Side-chain substitutions in a minibinder against a thioredoxin-like protein

The target is a thioredoxin-like fold domain-containing protein from Chloroflexota, and the binder is a helical miniprotein of 79 residues.

Target sequence, possibly one domain of the protein: MNLIKVLGTGCPTCQRLLNDVKSLVENNNWNAEVEYITEIANIMSYGIMSTPALVVDEKVLFVGYPGASKVAKLLKNVLPAR

Starting binder: SFERALKGYSRYNQRRFRDTLEFSVNLVIRRRRQGESIEQNLARIRNFLSTLKGKERRRHLAAFDAAADLIRRRVLAAQ

The two are predicted to dock like this:
């Protein structure tokens, strides 16, 4: 099971990323858990100073919302299809 | 230690702000190894904290500003 962490401070773009990721996990039937991380120290522990950001299995996938199409592409590249 | 910068906060908030300050040190050390300046990255962290709202913003910025010289010393000592 993959662990997907959406890092955000509650901004509209952060919420948009969270919704996109949840929808992708459901629509692709991935065996993954989605967690929303808002504690500043936890965000900074990944070396991140900007939100939103996405972390998959403790590796930073991207920082900054790249758009829904790119989010889908990047997640599909690191998550097994099933 | 960051105790002087955090004087007057609750024990809960002292821990939260201490963790933020410790990660700030680690982040600046890492960026310095990549050739970035200490002052540039302190400004980036402060700007990030300024995106918080209300009392979270005020408290994190106040703690960071009070600890800035100690952060600089910790980063320089790590080399």
């Amino acid at each position: 099971m993959n662990l997907i962490k959406v890092l955000g401070t509650g901004c509209p773009t952060c919420q948009r990323l969270l919704n996109d990721v949840k929808s992708l996990v459901e629509n692709n039937n991935w065996n993954a858990e989605v967690e929303y991380i808002t504690e500043i120290a936890n965000i900074m522990s990944y070396g991140i100073m900007s939100t939103p950001a996405l972390v998959v299995d403790e590796k930073v996938l991207f920082v900054g919302y790249p758009g829904a199409s790119k989010v889908a592409k990047l997640l599909k590249n690191v998550l097994p299809a099933r | 230690s960051f105790e002087r910068a955090l004087k007057g906060y609750s024990r809960y908030n002292q821990r939260r702000f201490r963790d933020t300050l410790e990660f700030s040190v680690n982040l600046v050390i890492r960026r310095r190894r990549q050739g970035e300046s200490i002052e540039q990255n302190l400004a980036r962290i402060r700007n990030f904290l300024s995106t918080l709202k209300g009392k979270e913003r005020r408290r994190h910025l106040a703690a960071f500003d009070a600890a800035a010289d100690l952060i600089r010393r910790r980063v320089l000592a790590a080399q």

The site centres on a target helix bearing Ile40, Ala41, Ile43, Met44 and Ser45, bordered by loops that supply Thr9, Glu39 and Gly47 to Thr51. From the starting binder's second helix, Arg16 forms a salt bridge with Glu39, Phe23 lies against the target helix, and Leu27 meets Gly47 and Met49. Arg44, Ile45 and Phe48 of the binder's third helix gather around Met49, and its loop residue Leu52 reaches Thr9 and Ile40.

All structures and binding changes described here are computed by a model, not measured. Each mutant is built on the running best, initially the starting binder, and substitutions always refer to the binder.

1. The interaction made by the Thr20Ser mutant is predicted to lose much of its strength against the running best. Thr20, in the second helix, only grazes target Ile40, Ala41 and Met44, and with serine the model finds no reliable binding arrangement. Serine keeps the hydroxyl but lacks the methyl group, which suggests that even a little nonpolar surface matters here.

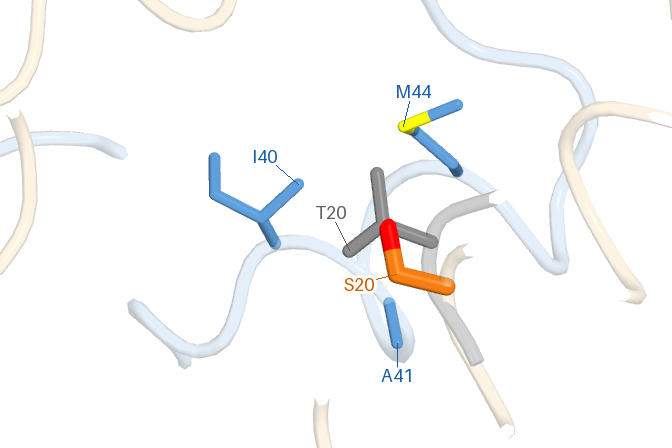
Thr20Ser, with the old side chain in gray, the new one in orange, and target Ile40, Ala41 and Met44 in blue. Here and below, any dashes link polar atoms that lie close in one sampled model; the text follows the consensus of the predictions, so the two can differ.

2. Incorporating Thr20Arg is expected to reduce affinity sharply. Threonine's light contact with target Ile40, Ala41 and Met44 gives way to a complex that cannot be modelled with confidence. A long, charged side chain probably suits this nonpolar patch no better than a small polar one.

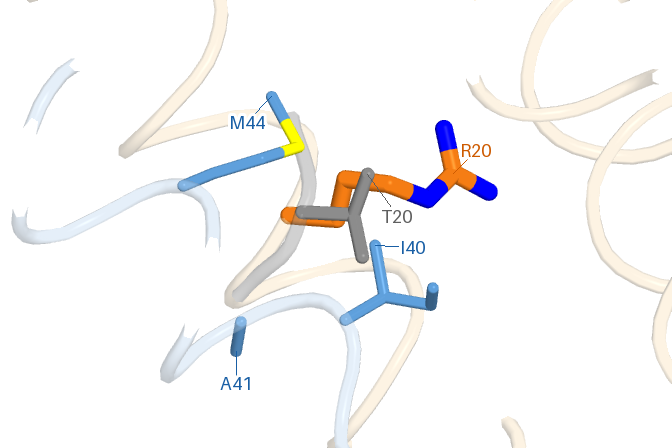
Thr20Arg beside target Ile40, Ala41 and Met44.

3. Put simply, Phe23Tyr/Ile45Ala is predicted to make the binder stick far less tightly. Phe23 rests on target Ala41, Met44 and Ser45, and Ile45 on Met44 and Met49, whereas the mutant has no dependable placement. Burying a new hydroxyl or losing carbon beside the methionines could each be costly, and the two effects cannot be separated.

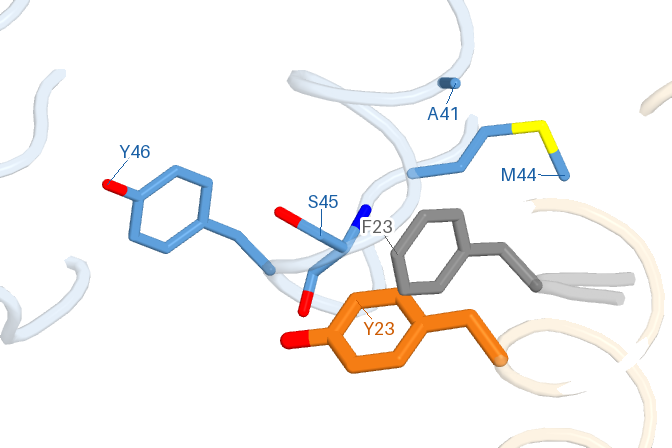
Phe23Tyr, superimposed on the earlier design's pose, with target Ala41, Met44, Ser45 and Tyr46.

4. The modelled interaction of the Phe23Trp/Leu52Trp mutant is much weaker than that of the running best. Phe23 covers the target helix and Leu52 fits against target Thr9 and Ile40, but with two tryptophans no convincing complex emerges. Either indole may be too large for the space available.

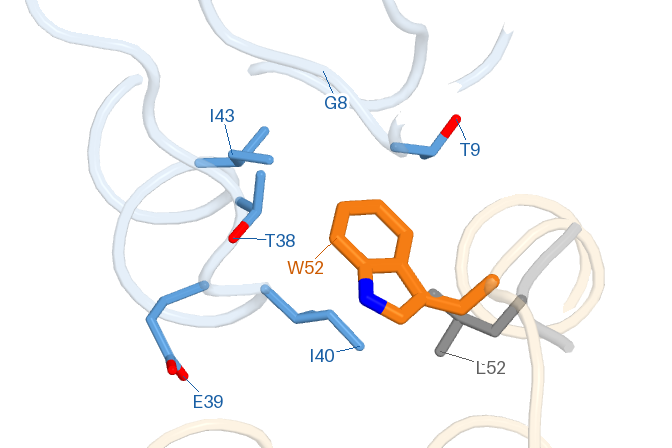
Leu52Trp among target residues including Thr9, Glu39, Ile40 and Ile43.

5. Incorporating Thr20Leu/Asp65Glu is predicted to boost affinity. Leu20 packs against target Met44, which threonine only brushed, while position 65, in the fourth helix, has no lasting target contact in either form. Better hydrophobic packing is the likely reason and fits the serine and arginine results, although Leu20 is not tested alone. Both substitutions are carried forward.

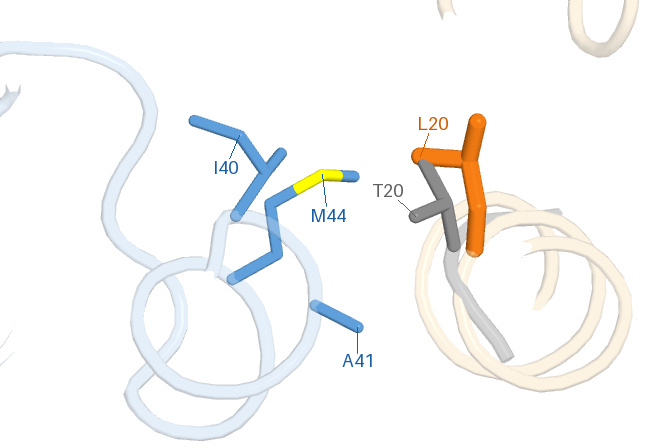
Thr20Leu beside target Ile40, Ala41 and Met44.

6. In short, Phe23Arg/His60Lys makes the modelled binder hold less tightly. Arg23 keeps the ring's contacts with target Ala41 and Ser45 and adds Met44. In the fourth helix, position 60 trades packing on target Ile40 for a salt bridge with Glu39, against which binder Arg16 no longer packs. The new charge pair may not repay the lost packing and the cost of a charge beside Met44.

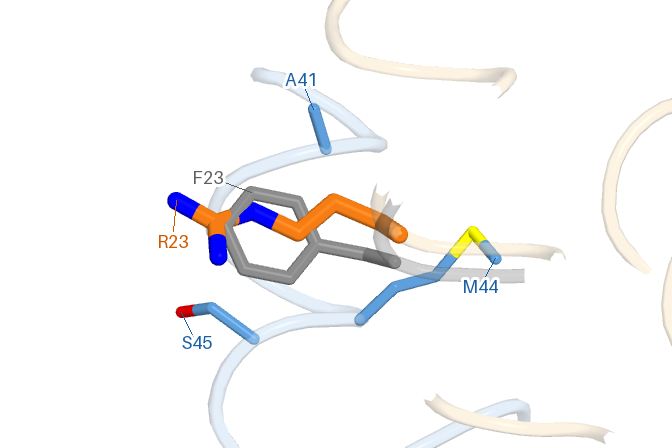
Phe23Arg with target Ala41, Met44 and Ser45.

7. The computed interaction of the Asp19Arg/Asn41Thr mutant gains strength over the running best. In the second helix, Asp19 scarcely reaches target Ala41, whereas Arg19 lies against it and hydrogen-bonds to target Asn42. In the third helix, binder position 41 gives up a marginal contact with target Met49. Arginine's reach and hydrogen-bond donors plausibly explain the gain, though neither change is isolated. Both join the running best.

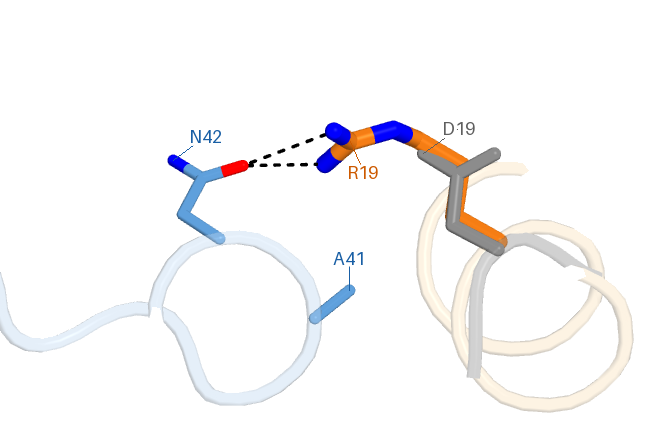
Asp19Arg with target Ala41 and Asn42.

8. Incorporating Leu27Trp/Phe48Leu is expected to reduce affinity greatly. Trp27 adds target Met44 and Ile48 to leucine's contacts with Gly47 and Met49. However, Phe48 spans target Ile40, Ile43, Met44, Met49, Ser50 and Thr51, and Leu48 retains only Ile40 and Met49. Binder Phe23 and Leu49 gain packing, and binder Thr51 hydrogen-bonds to target Thr9, apparently without making up for the missing ring or any crowding by tryptophan.

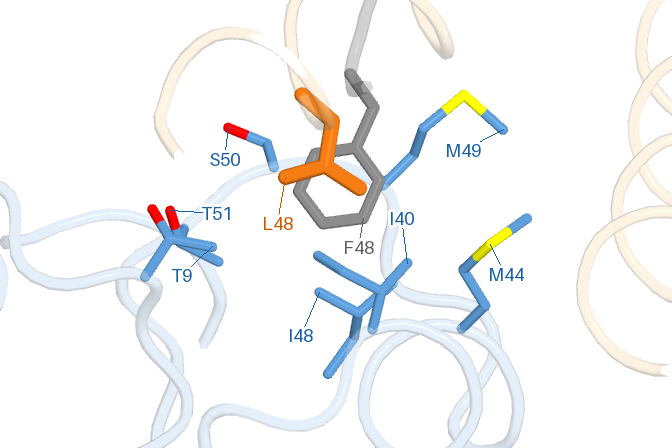
Phe48Leu with target residues including Ile40, Met44, Met49, Ser50 and Thr51.

9. Put simply, Tyr12Arg/His60Phe is predicted to loosen binding markedly. Tyr12, in the second helix, skims target Glu39, but Arg12 finds no stable partner there despite its complementary charge. Phe60 contacts target Ile40 as histidine did, while binder Phe48 loses target Ile43. These modest changes do not readily explain so large a decline.

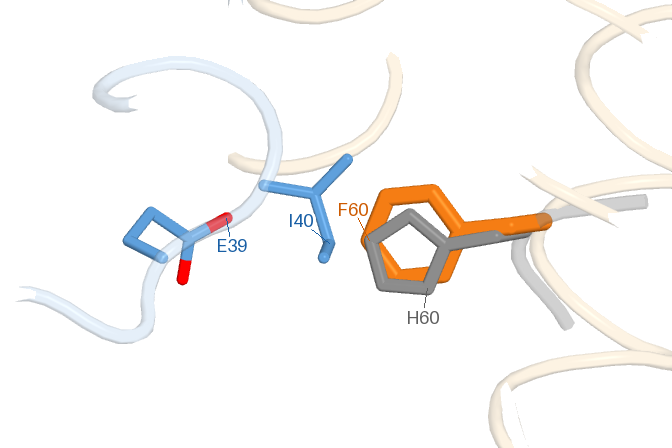
His60Phe beside target Glu39 and Ile40.

10. The interaction made by the Arg16Glu/His60Tyr mutant loses a great deal of predicted strength. Glu16 puts a negative charge near target Glu39, where arginine formed a salt bridge, and Tyr60 stays against target Ile40. The hydrogen bond from binder Arg19 to Asn42 disappears, as does the packing of Leu27 on target Gly47 and Ile45 on target Met49. Charge repulsion is a probable cause, though the tyrosine may contribute.

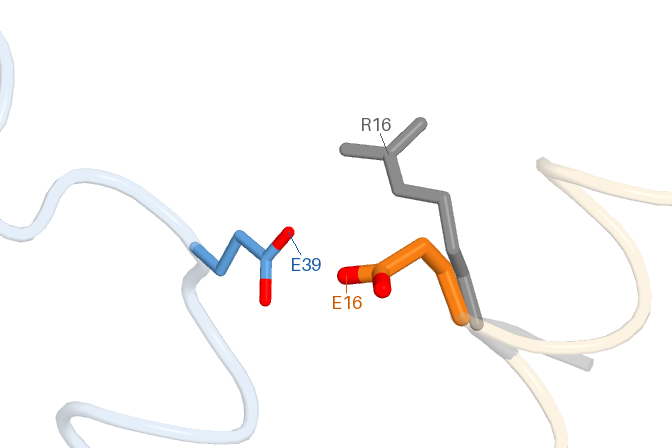
Arg16Glu beside target Glu39.

11. Incorporating Phe48Leu/His60Asn lowers the computed affinity steeply. Leu48 again reaches only target Ile40 and Met49, and Asn60 lacks histidine's contact with Ile40. Binder Phe23, Leu27 and Arg31 pick up contacts with the target methionines, but Arg16 loses its packing on Glu39 and Arg19 its hydrogen bond. Both substitutions appear to leave the nonpolar surface less well covered.

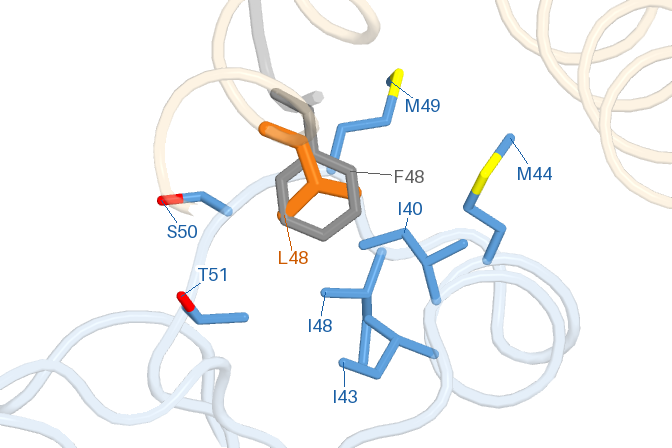
Phe48Leu with target residues including Ile40, Ile43, Met44 and Met49.

12. In plain terms, Arg19Ser/Phe48Trp is expected to make the binder stick far less tightly. The mutant cannot be placed reliably on the target. Serine is probably too short to reproduce arginine's contacts with target Ala41 and Asn42, and tryptophan may not fit where phenylalanine sits between the target's helix and loop.

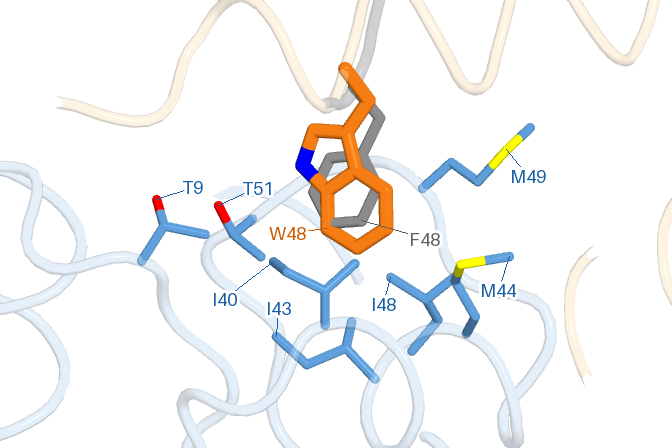
Phe48Trp among target residues including Ile40, Ile43, Met44 and Met49.

13. The predicted interaction of the Phe23Tyr/Phe48Ser mutant falls far below that of the running best. No trustworthy complex is obtained. Tyrosine adds a hydroxyl to the ring beside target Ala41 and Ser45, while serine removes the ring that bridges target Ile40, Met44 and Met49. Either could disturb the hydrophobic interface.

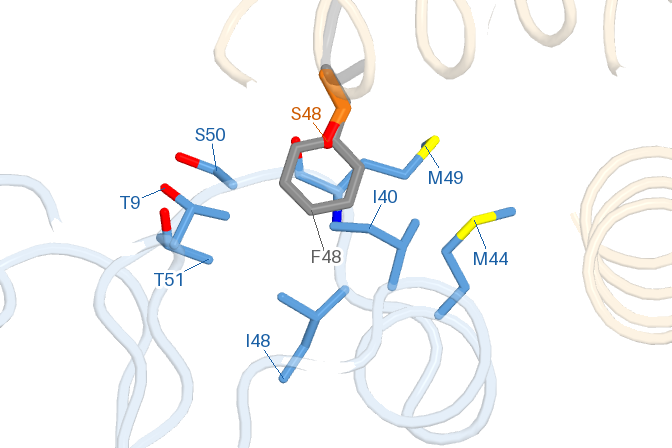
Phe48Ser, superimposed on the earlier design's pose, with target residues including Ile40, Met44 and Met49.

14. Incorporating Arg19Trp is predicted to reduce affinity severely. Tryptophan makes only glancing contact with target Ala41 and lacks the hydrogen bond to Asn42. Binder Arg16 and Phe48 also lose packing on target Glu39 and Ser50, respectively. This single substitution suggests that position 19 benefits from a flexible, positively charged side chain rather than from size alone.

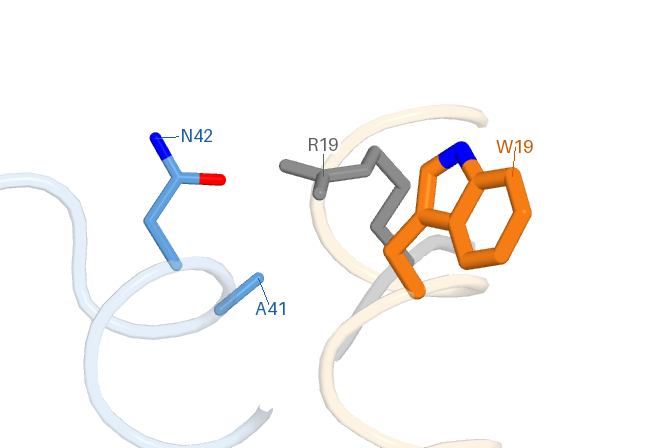
Arg19Trp with target Ala41 and Asn42.

15. Put simply, Arg16Asn/Leu49Ser leaves the binder with a much weaker predicted hold. Beforehand, Arg16 pairs with target Glu39 and Leu49, in the third helix, just reaches target Ile40; afterwards the binding arrangement is uncertain. Loss of the salt bridge may be responsible, although serine could also destabilise the binder's helix.

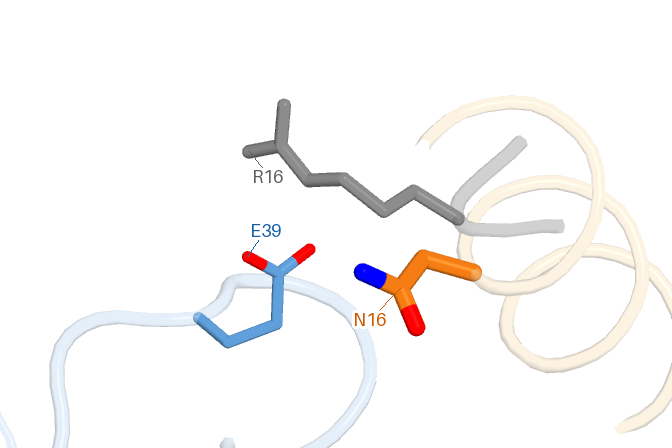
Arg16Asn, superimposed on the earlier design's pose, with target Glu39.

16. The interaction made by the Phe48Leu/Leu52Ser mutant is computed to weaken greatly. Leu48 keeps target Ile40, Met44 and Met49 but loses Ile43, Ser50 and Thr51, and Ser52 hardly meets Thr9 and Ile40, which leucine covered. Binder Phe23, Leu27 and Arg31 again gain methionine contacts, seemingly too little to offset the two smaller side chains.

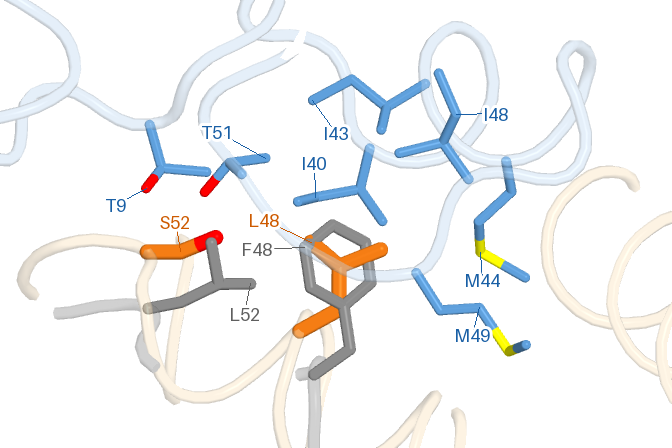
Phe48Leu/Leu52Ser with target residues including Thr9, Ile40, Met44 and Met49.

17. Incorporating Arg16Ile/Arg31Tyr is expected to cut affinity substantially. Tyr31, in the second helix, settles against target Met49, which arginine only brushed, but Ile16 has no persistent target contact. The added packing appears a poor exchange for the salt bridge to target Glu39.

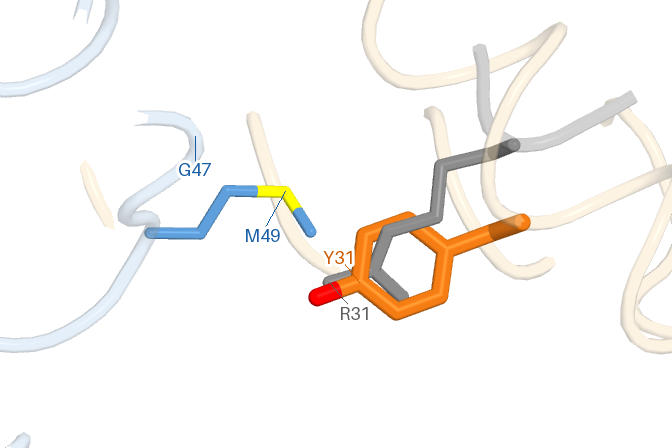
Arg31Tyr beside target Gly47 and Met49.

18. In short, Arg16Asn/Arg44Leu makes the modelled binder stick much less tightly. Neutral Asn16 keeps only a faint contact with target Glu39, and Leu44 largely loses arginine's packing on target Met49. Binder Phe48 also parts from target Ser50. Both replacements may be too short to engage their partners.

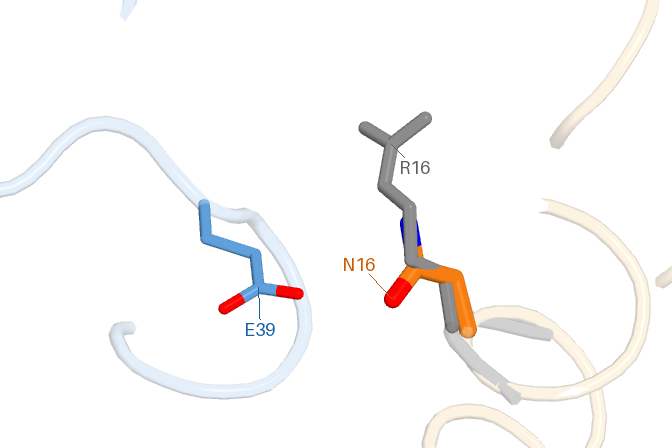
Arg16Asn beside target Glu39.

19. The interaction made by the Phe23Ala mutant is predicted to gain strength over the running best. Phenylalanine lies on target Ala41 and Ser45, whereas alanine meets Ala41 and Met44. Binder Arg19 gives up its hydrogen bond to target Asn42 and takes over the Glu39 salt bridge from Arg16, which also loses its packing there. Removing the ring may let the second helix seat more favourably, and the substitution is kept.

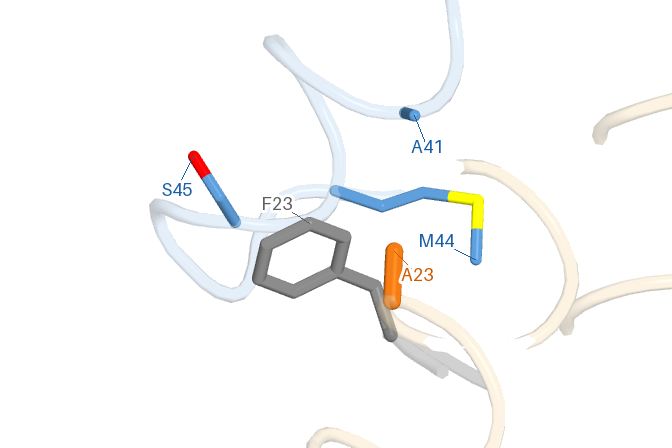
Phe23Ala with target Ala41, Met44 and Ser45.

The best design overall is Asp19Arg/Thr20Leu/Phe23Ala/Asn41Thr/Asp65Glu. Its interface is modelled with confidence, and its predicted binding is far stronger than that of the starting binder.

Final binder: SFERALKGYSRYNQRRFRRLLEASVNLVIRRRRQGESIEQTLARIRNFLSTLKGKERRRHLAAFEAAADLIRRRVLAAQ

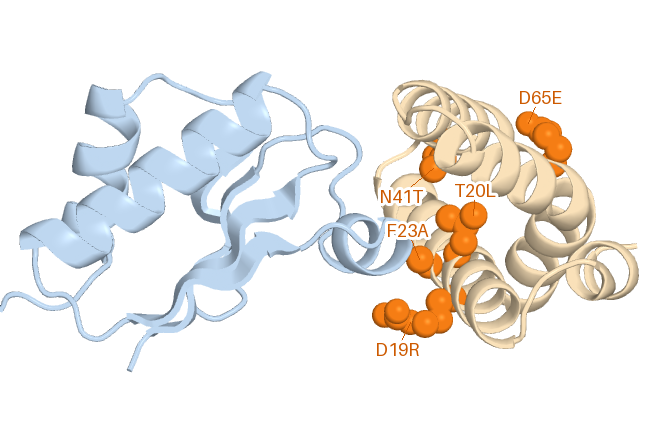
The whole final complex, with the target in pale blue, the binder in pale orange, and side chains that differ from the start as orange spheres.

The predictions favour a binder that covers target Ile40, Met44 and Met49 with closely fitting, mostly nonpolar side chains. Phenylalanine at binder position 48 is central, and every mutant replacing it fares much worse, although each also carries a second substitution. Around it, the preferred arrangement has leucines at 20, 27 and 52, isoleucine at 45 and a small alanine at 23, with Arg44 against target Met49 and His60 against target Ile40.

At the polar edge, the predictions favour an arginine paired with target Glu39, supplied by binder position 16 or, in the final design, 19. They argue against serine or arginine at 20 and tryptophan at 19. On the less direct evidence of paired substitutions, they also disfavour a negative charge facing Glu39, bulky replacements at 23, and smaller side chains at 45, 48 or 52. Extra contacts elsewhere do not rescue predicted affinity in mutants that give up the central ring or the charge pair.